# Side-chain swaps in a minibinder against the resolvase RusA

The target is the Holliday junction resolvase RusA from Allisonella.

Target sequence: MKLIYEGKLPSLNELVDKGRTNRYVGARFKKRLTNKLAWIFKAQAKGKRYQEHVNIAIHCYEGSYRRDDDNVLSGACKVILDSLQVAGIIKNDSPRYVHLKPERFQSEDKSYYTVVEIEEADE

Starting minibinder sequence: QTEMEKLEKLFYDTMEDLMVRRGKTIEEAASINFDMLMDLGATEEQMWGLVPTAQKAIAEYERRKAQ

In silico complex, binder last:
Amino acid sequence: MKLIYEGKLPSLNELVDKGRTNRYVGARFKKRLTNKLAWIFKAQAKGKRYQEHVNIAIHCYEGSYRRDDDNVLSGACKVILDSLQVAGIIKNDSPRYVHLKPERFQSEDKSYYTVVEIEEADE
Amino acid sequence: QTEMEKLEKLFYDTMEDLMVRRGKTIEEAASINFDMLMDLGATEEQMWGLVPTAQKAIAEYERRKAQ
């Protein structure tokens, strides 16, 4: 299954900075973002859910070179895995249920988007 | 007309406008629409209730594009 979010996800540093400024602002920001992605993914998933082990590729397309790969990927993985759980698409994100394959790319049009590909894994 | 029916109509009409008139992708239109409704005071429960409406708008747009 392929899911797409068109938008700039916060890096790990940006998530941390929101929490350091004000814990209520940081928590509200993360909750709204998580719920937004969960809602968008639920609408795309057409009722598909995974109860067993899955491979999840998270392909982050960046519109500039300004953000480091490790911060981009860590931020995106944190939000996307939480969002997939809130949407009920996956059971949880532990290694027993999820094999995660994050990768950063550069977009051709300076846009920011993330492609999430979920496939059942052989046991 | 219930509050939920008003939200459904607003959401659907906004999706259609963004995709058809403004040339937004489905994913971008959904993102803009979510933010708009949350800023107008929609609850999380109301937003979850709009998932079928979002799916209808997406399916209708895909149908028109295939013609």

All structures and binding outcomes described here are computed predictions, not measurements.

## 1. Variant S31K

Judged against the starting sequence, S31K confers diminished predicted binding. Ser31, in the binder's second helix, forms a hydrogen bond with target Lys36, whereas the lysine variant cannot be placed reliably on the target. Repulsion between the two lysines is a plausible cause, although there is no dependable structure to confirm it. Ser31 is retained.

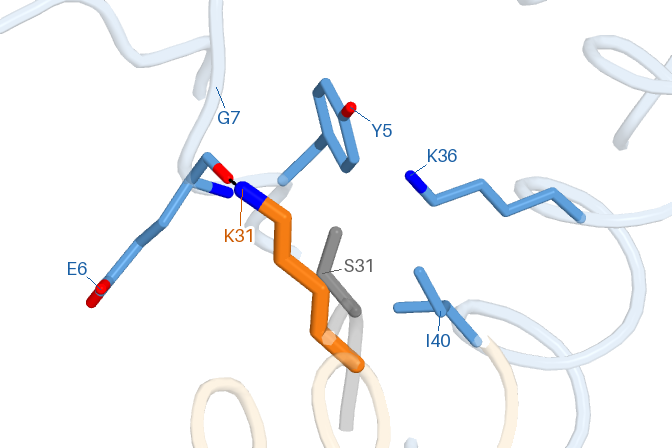
The S31K swap near target Glu6, Lys36 and Ile40, with the old side chain in gray, the new one in orange and target residues in blue. Throughout, dashed lines are the polar contacts of just the one model drawn; only those that persist from model to model count as bonds in the text.

## 2. Variant A30L

The binder with A30L is predicted to be a far stronger hit than the parent sequence. Ala30, in helix 2, only grazes target Trp39 and Ile40. Leucine settles against both and also reaches target Ala43, while binder Ala54 loses its contact with Trp39. The larger nonpolar side chain probably fills hydrophobic space that alanine leaves empty. A30L is carried forward.

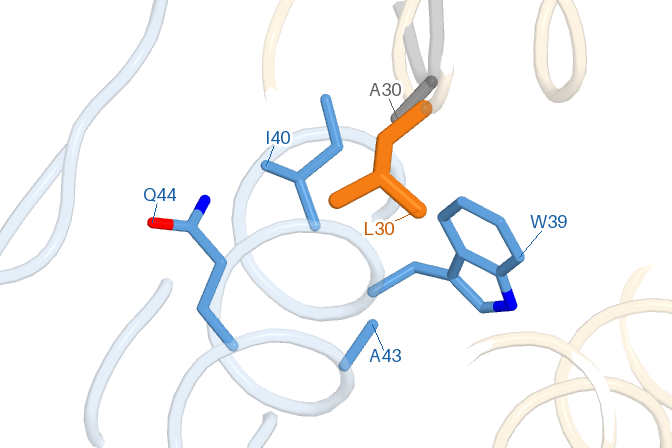
The A30L swap with target Trp39, Ile40, Ala43 and Gln44.

## 3. Variant L30W

Once L30W is made, the binder is expected to grip the target far more loosely than the parent sequence does. Binder Leu30 fits against target Trp39, Ile40 and Ala43, but tryptophan yields no trustworthy model of the complex. Its rigid double ring is likely too large for the space that leucine occupies. Leu30 stays.

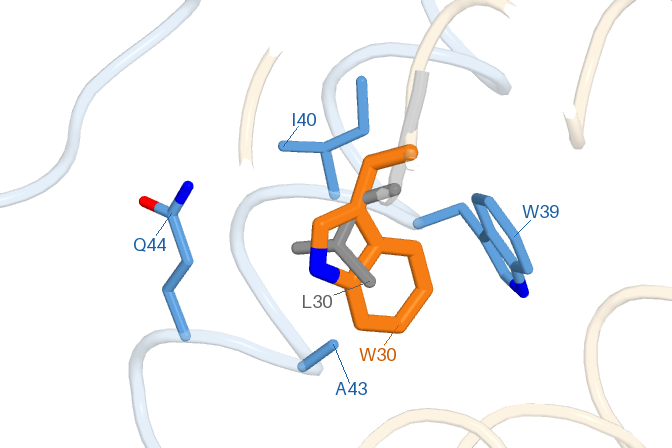
The L30W swap with target Trp39, Ile40, Ala43 and Gln44.

## 4. Variant E27A

The E27A variant is flagged by the prediction as probably much tighter than the parent sequence. Glu27, in binder helix 2, lies against target Ile4 and Glu6, bringing two negative charges close together. Alanine keeps contact with both strand residues without that repulsion, which may explain the gain. Elsewhere, binder Leu30 now reaches target Gln44, while binder Asp35 and Asp39 lose their salt bridges to target Arg32. E27A joins A30L in the parent sequence.

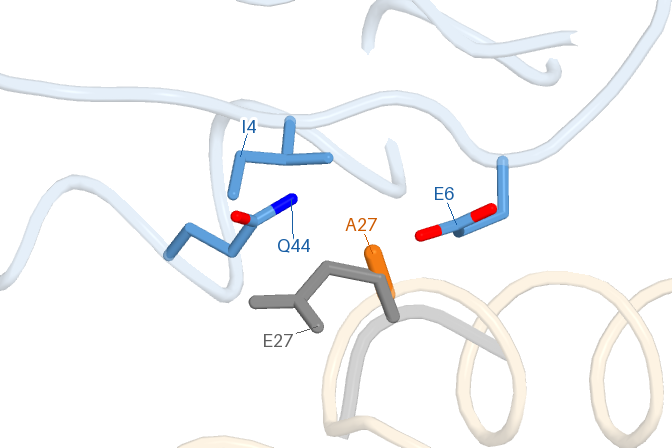
The E27A swap with target Ile4, Glu6 and Gln44.

## 5. Variant V51W

Relative to the parent sequence, V51W confers greatly diminished binding in the model. Val51, in binder helix 3, rests on target Trp39 and Lys42. Tryptophan adds target Ala43, and binder Phe34 and Asp35 also gain contacts. However, binder Ala27 parts from target Ile4 and Glu6, and binder Leu30 loses Ala43. The bulky ring appears to shift the binder at the expense of these well-fitted positions. Val51 is kept.

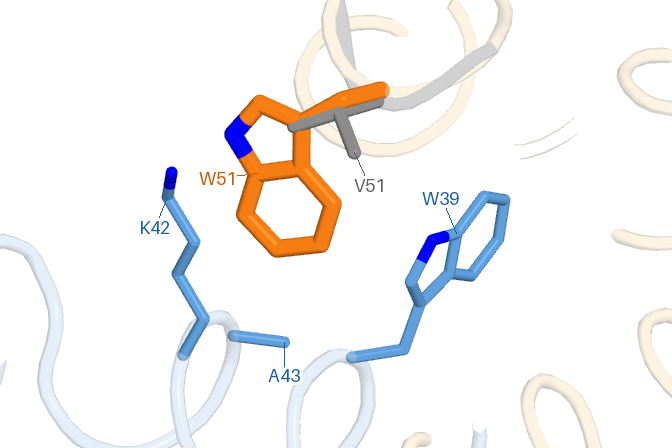
The V51W swap with target Trp39, Lys42 and Ala43, showing the old binder superimposed on the new pose.

## 6. Variant L30S

With L30S, the binder is computed to be a much weaker hit than the parent sequence. Binder Leu30 spans target Trp39, Ile40, Ala43 and Gln44, whereas serine merely brushes the first two. A short, polar side chain presumably leaves this largely nonpolar patch poorly covered, and renewed contact between binder Ala54 and target Trp39 does not compensate. The swap is dropped.

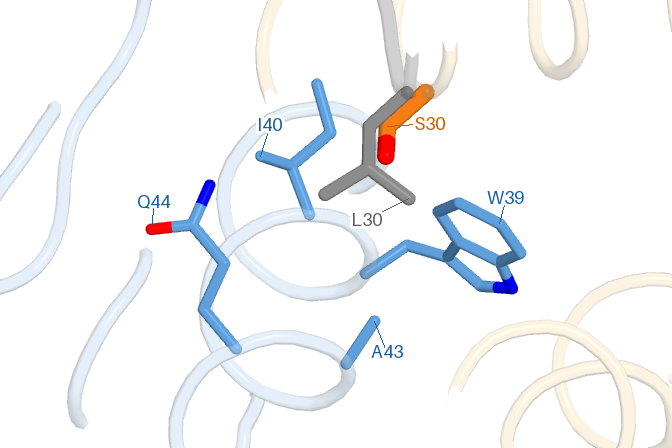
The L30S swap with target Trp39, Ile40, Ala43 and Gln44.

## 7. Variant F11L

After the F11L swap, the binder is predicted to hold the target more tightly than the parent sequence does. At this helix 1 position, phenylalanine and leucine both lie against target Trp39. The differences arise elsewhere: binder Phe34, Ala54 and Ile58 gain contacts with target Asn35, Trp39 and Ala43, respectively. The smaller leucine may let the helices settle more closely around the target tryptophan while preserving a hydrophobic contact. F11L is carried forward with E27A and A30L.

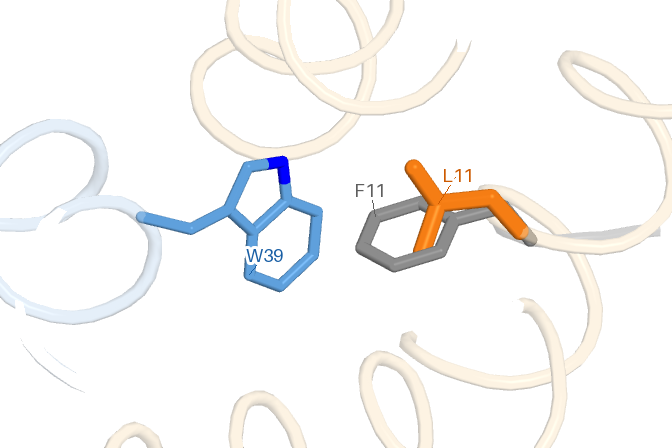
The F11L swap with target Trp39.

## 8. Variant S31D

S31D is flagged as probably indistinguishable from the parent sequence in predicted binding. The hydrogen bond from binder Ser31 to target Lys36 gives way to a salt bridge and close contact with the same residue. Aspartate suits this positive neighbor better than lysine does, but the cost of stripping water from the charges may cancel any advantage over serine. Ser31 remains.

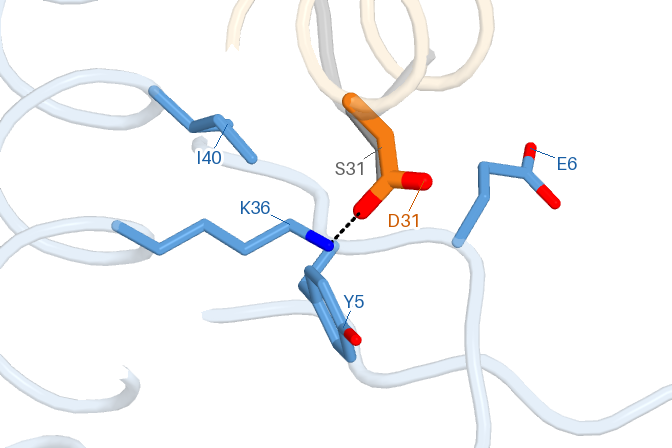
The S31D swap with target Tyr5, Glu6, Lys36 and Ile40.

## 9. Variant A27M

Compared with the parent sequence, A27M sharply reduces predicted binding. Binder Ala27 sits against target Ile4 and Glu6, while methionine keeps Ile4 and trades Glu6 for Gln44. Binder Thr25 gains a hydrogen bond to target Glu6, and binder Ile58 separates from target Ala43. Because uncharged methionine also fares poorly against alanine, side-chain length may matter here as well as charge. Ala27 is retained.

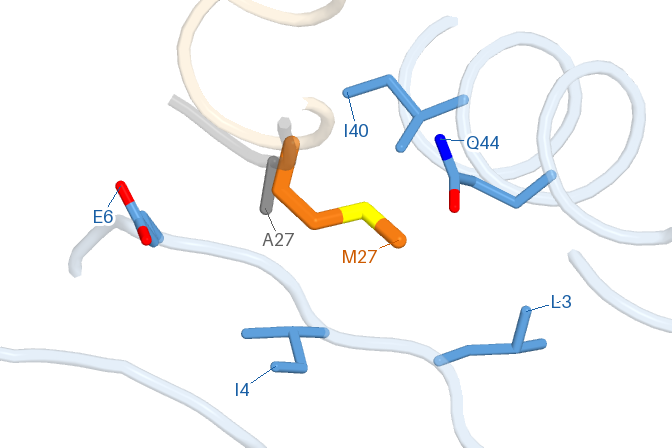
The A27M swap with target Ile4, Glu6, Ile40 and Gln44.

## 10. Variant L11K

The binder carrying L11K is modelled as a weaker hit than the parent sequence. Binder Leu11 leans on target Trp39, but lysine finds no lasting partner on the target. Helix 2 contacts also change: binder Leu30 loses Trp39, and Phe34 exchanges target Asn35 and Lys36 for Ile40, although binder Asp35 and Met38 gain contacts. A charge at this position probably unsettles the nonpolar cluster around the tryptophan. Leu11 stays.

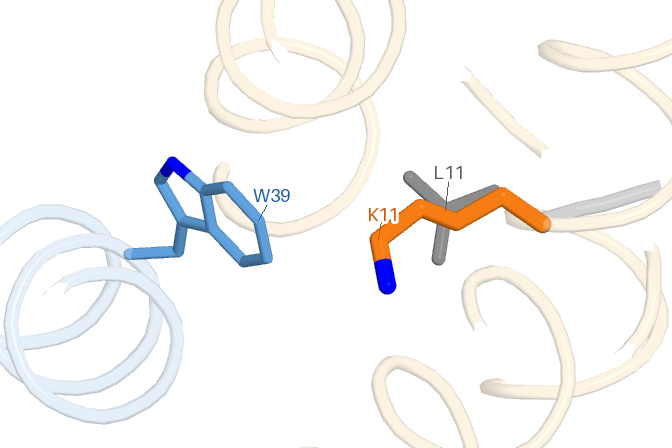
The L11K swap with target Trp39.

## 11. Variant D39E

Once D39E is made, the binder is expected to grip about as tightly as the parent sequence does. In the current parent, binder Asp39 in helix 2 again forms a salt bridge with target Arg32. The longer glutamate keeps the charge but makes no persistent contact, which suggests that this bridge contributes little. The swap is not adopted.

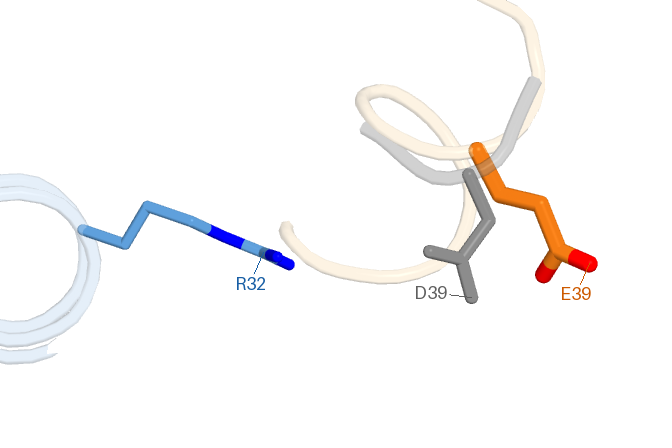
The D39E swap with target Arg32.

## 12. Variant W48V

The prediction marks W48V as probably indistinguishable from the parent sequence. Trp48, in binder helix 3, lies across target Ala38, Trp39, Lys42 and Val86, whereas valine maintains no contact with the target. The contacts do not explain why so broad a loss is tolerated. The parent sequence keeps Trp48.

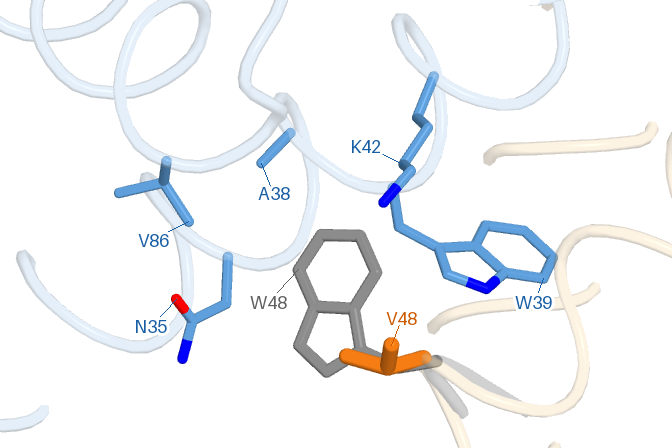
The W48V swap with target Ala38, Trp39, Lys42 and Val86.

## 13. Variant L11P

Judged against the parent sequence, L11P confers diminished computed binding. The contact between binder Leu11 and target Trp39 disappears, and proline makes no stable replacement. Proline also lacks the backbone amide hydrogen used in helical hydrogen bonding and may distort helix 1. As with lysine, losing the hydrophobic contact is a likely contributor. Leu11 is kept.

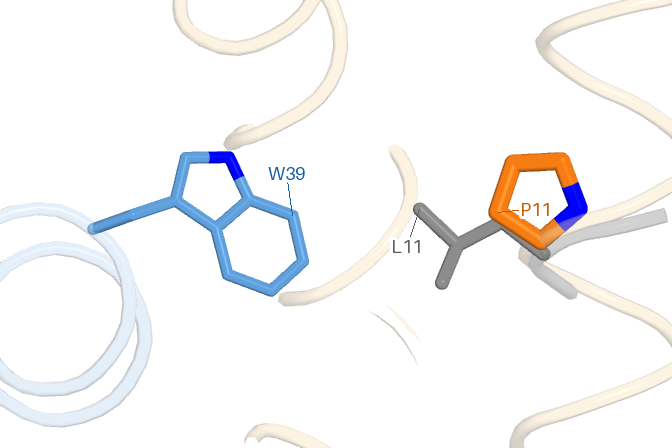
The L11P swap with target Trp39.

## 14. Variant L30F

The binder with L30F is predicted to be a far weaker hit than the parent sequence. Phenylalanine meets the same target residues as leucine: Trp39, Ile40, Ala43 and Gln44. In helix 3, binder Gln55 moves its hydrogen bond from the backbone of target Lys42 to that of Ala43, which gains contact with binder Val51 and loses Ile58. These small shifts do not fully explain so large a drop, but the flat, bulkier ring may fit the site poorly. Leu30 remains.

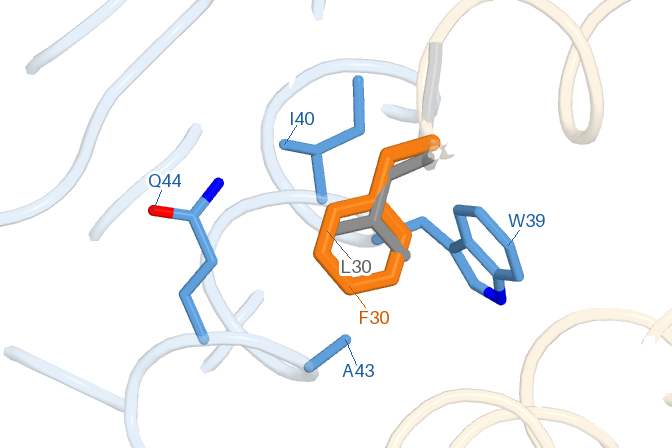
The L30F swap with target Trp39, Ile40, Ala43 and Gln44.

## 15. Variant V51Q

With V51Q in place, the modelled grip is about as tight as that of the parent sequence. Binder Val51 makes nonpolar contact with target Trp39 and Lys42. Glutamine instead lies along Lys42 and Ala43 and hydrogen bonds to the backbone of Trp39 and Ala43, while binder Gln55 loses its bond to the Lys42 backbone. Gains and losses seem to balance, and the flexible side chain is accommodated better than tryptophan. Val51 is retained.

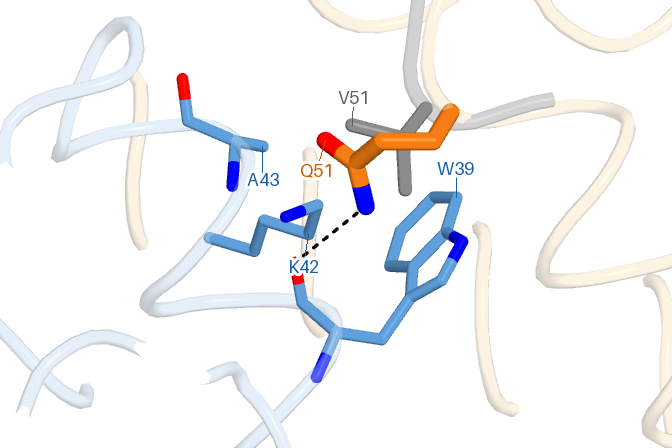
The V51Q swap with target Trp39, Lys42 and Ala43.

## 16. Variant D39N

D39N is flagged as probably no different from the parent sequence in computed binding. Neutral asparagine gives up the salt bridge between binder Asp39 and target Arg32 and forms no consistent contact of its own. Together with D39E, this suggests that the bridge is dispensable, as is common for charge pairs exposed to water. The parent sequence is unchanged.

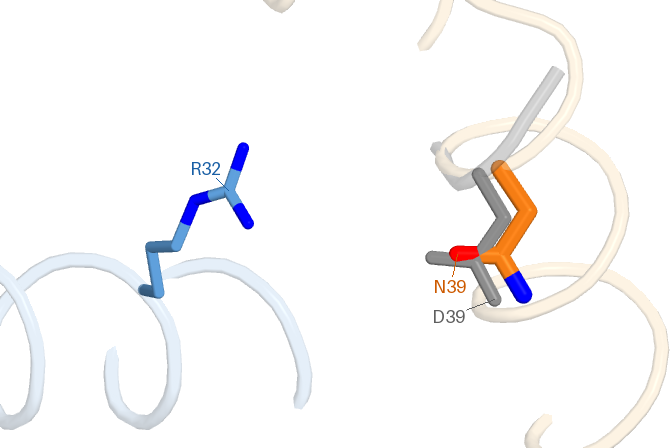
The D39N swap with target Arg32.

## Final design

The best design overall combines F11L, E27A and A30L. It is predicted to bind far better than the starting sequence, and its interface is modelled with confidence.

Final sequence: QTEMEKLEKLLYDTMEDLMVRRGKTIAEALSINFDMLMDLGATEEQMWGLVPTAQKAIAEYERRKAQ

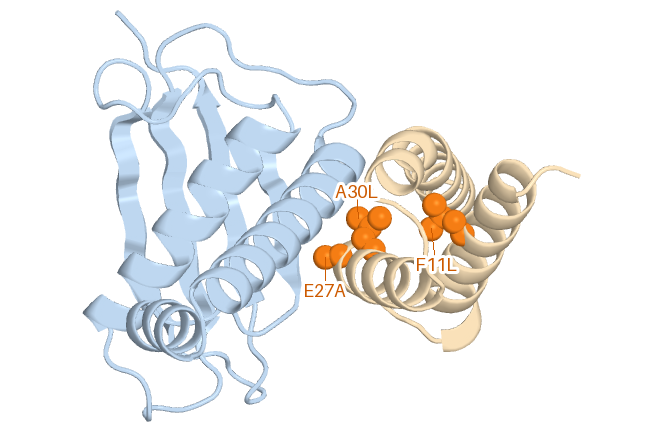
The whole final complex, with the target in pale blue, the binder in pale orange and the side chains that differ from the start as orange spheres.

## What the predictions favor against RusA

The predictions favor a closely fitted nonpolar surface around target Trp39, Ile40 and Ala43. Binder position 30 is especially selective: leucine does far better than the smaller alanine and serine or the larger phenylalanine and tryptophan. Position 11 also prefers leucine against target Trp39, ahead of phenylalanine, lysine and proline. Position 27, facing target Ile4 and Glu6, favors a small, neutral alanine.

Other binder positions allow more freedom. Position 31 accepts serine or aspartate opposite target Lys36, and position 51 accepts valine or glutamine. The Asp39 salt bridge and the broad contacts of Trp48 can each be lost with little predicted effect. Binder Phe34 and Met47 also border target Trp39, but no variant tests them.

The features to avoid are like charges beside target Glu6 or Lys36, long side chains at binder position 27, aromatic bulk at positions 30 and 51, and swaps that pull position 11 or 30 away from target Trp39. In these models, side chains that fit the available space matter more than additional contacts.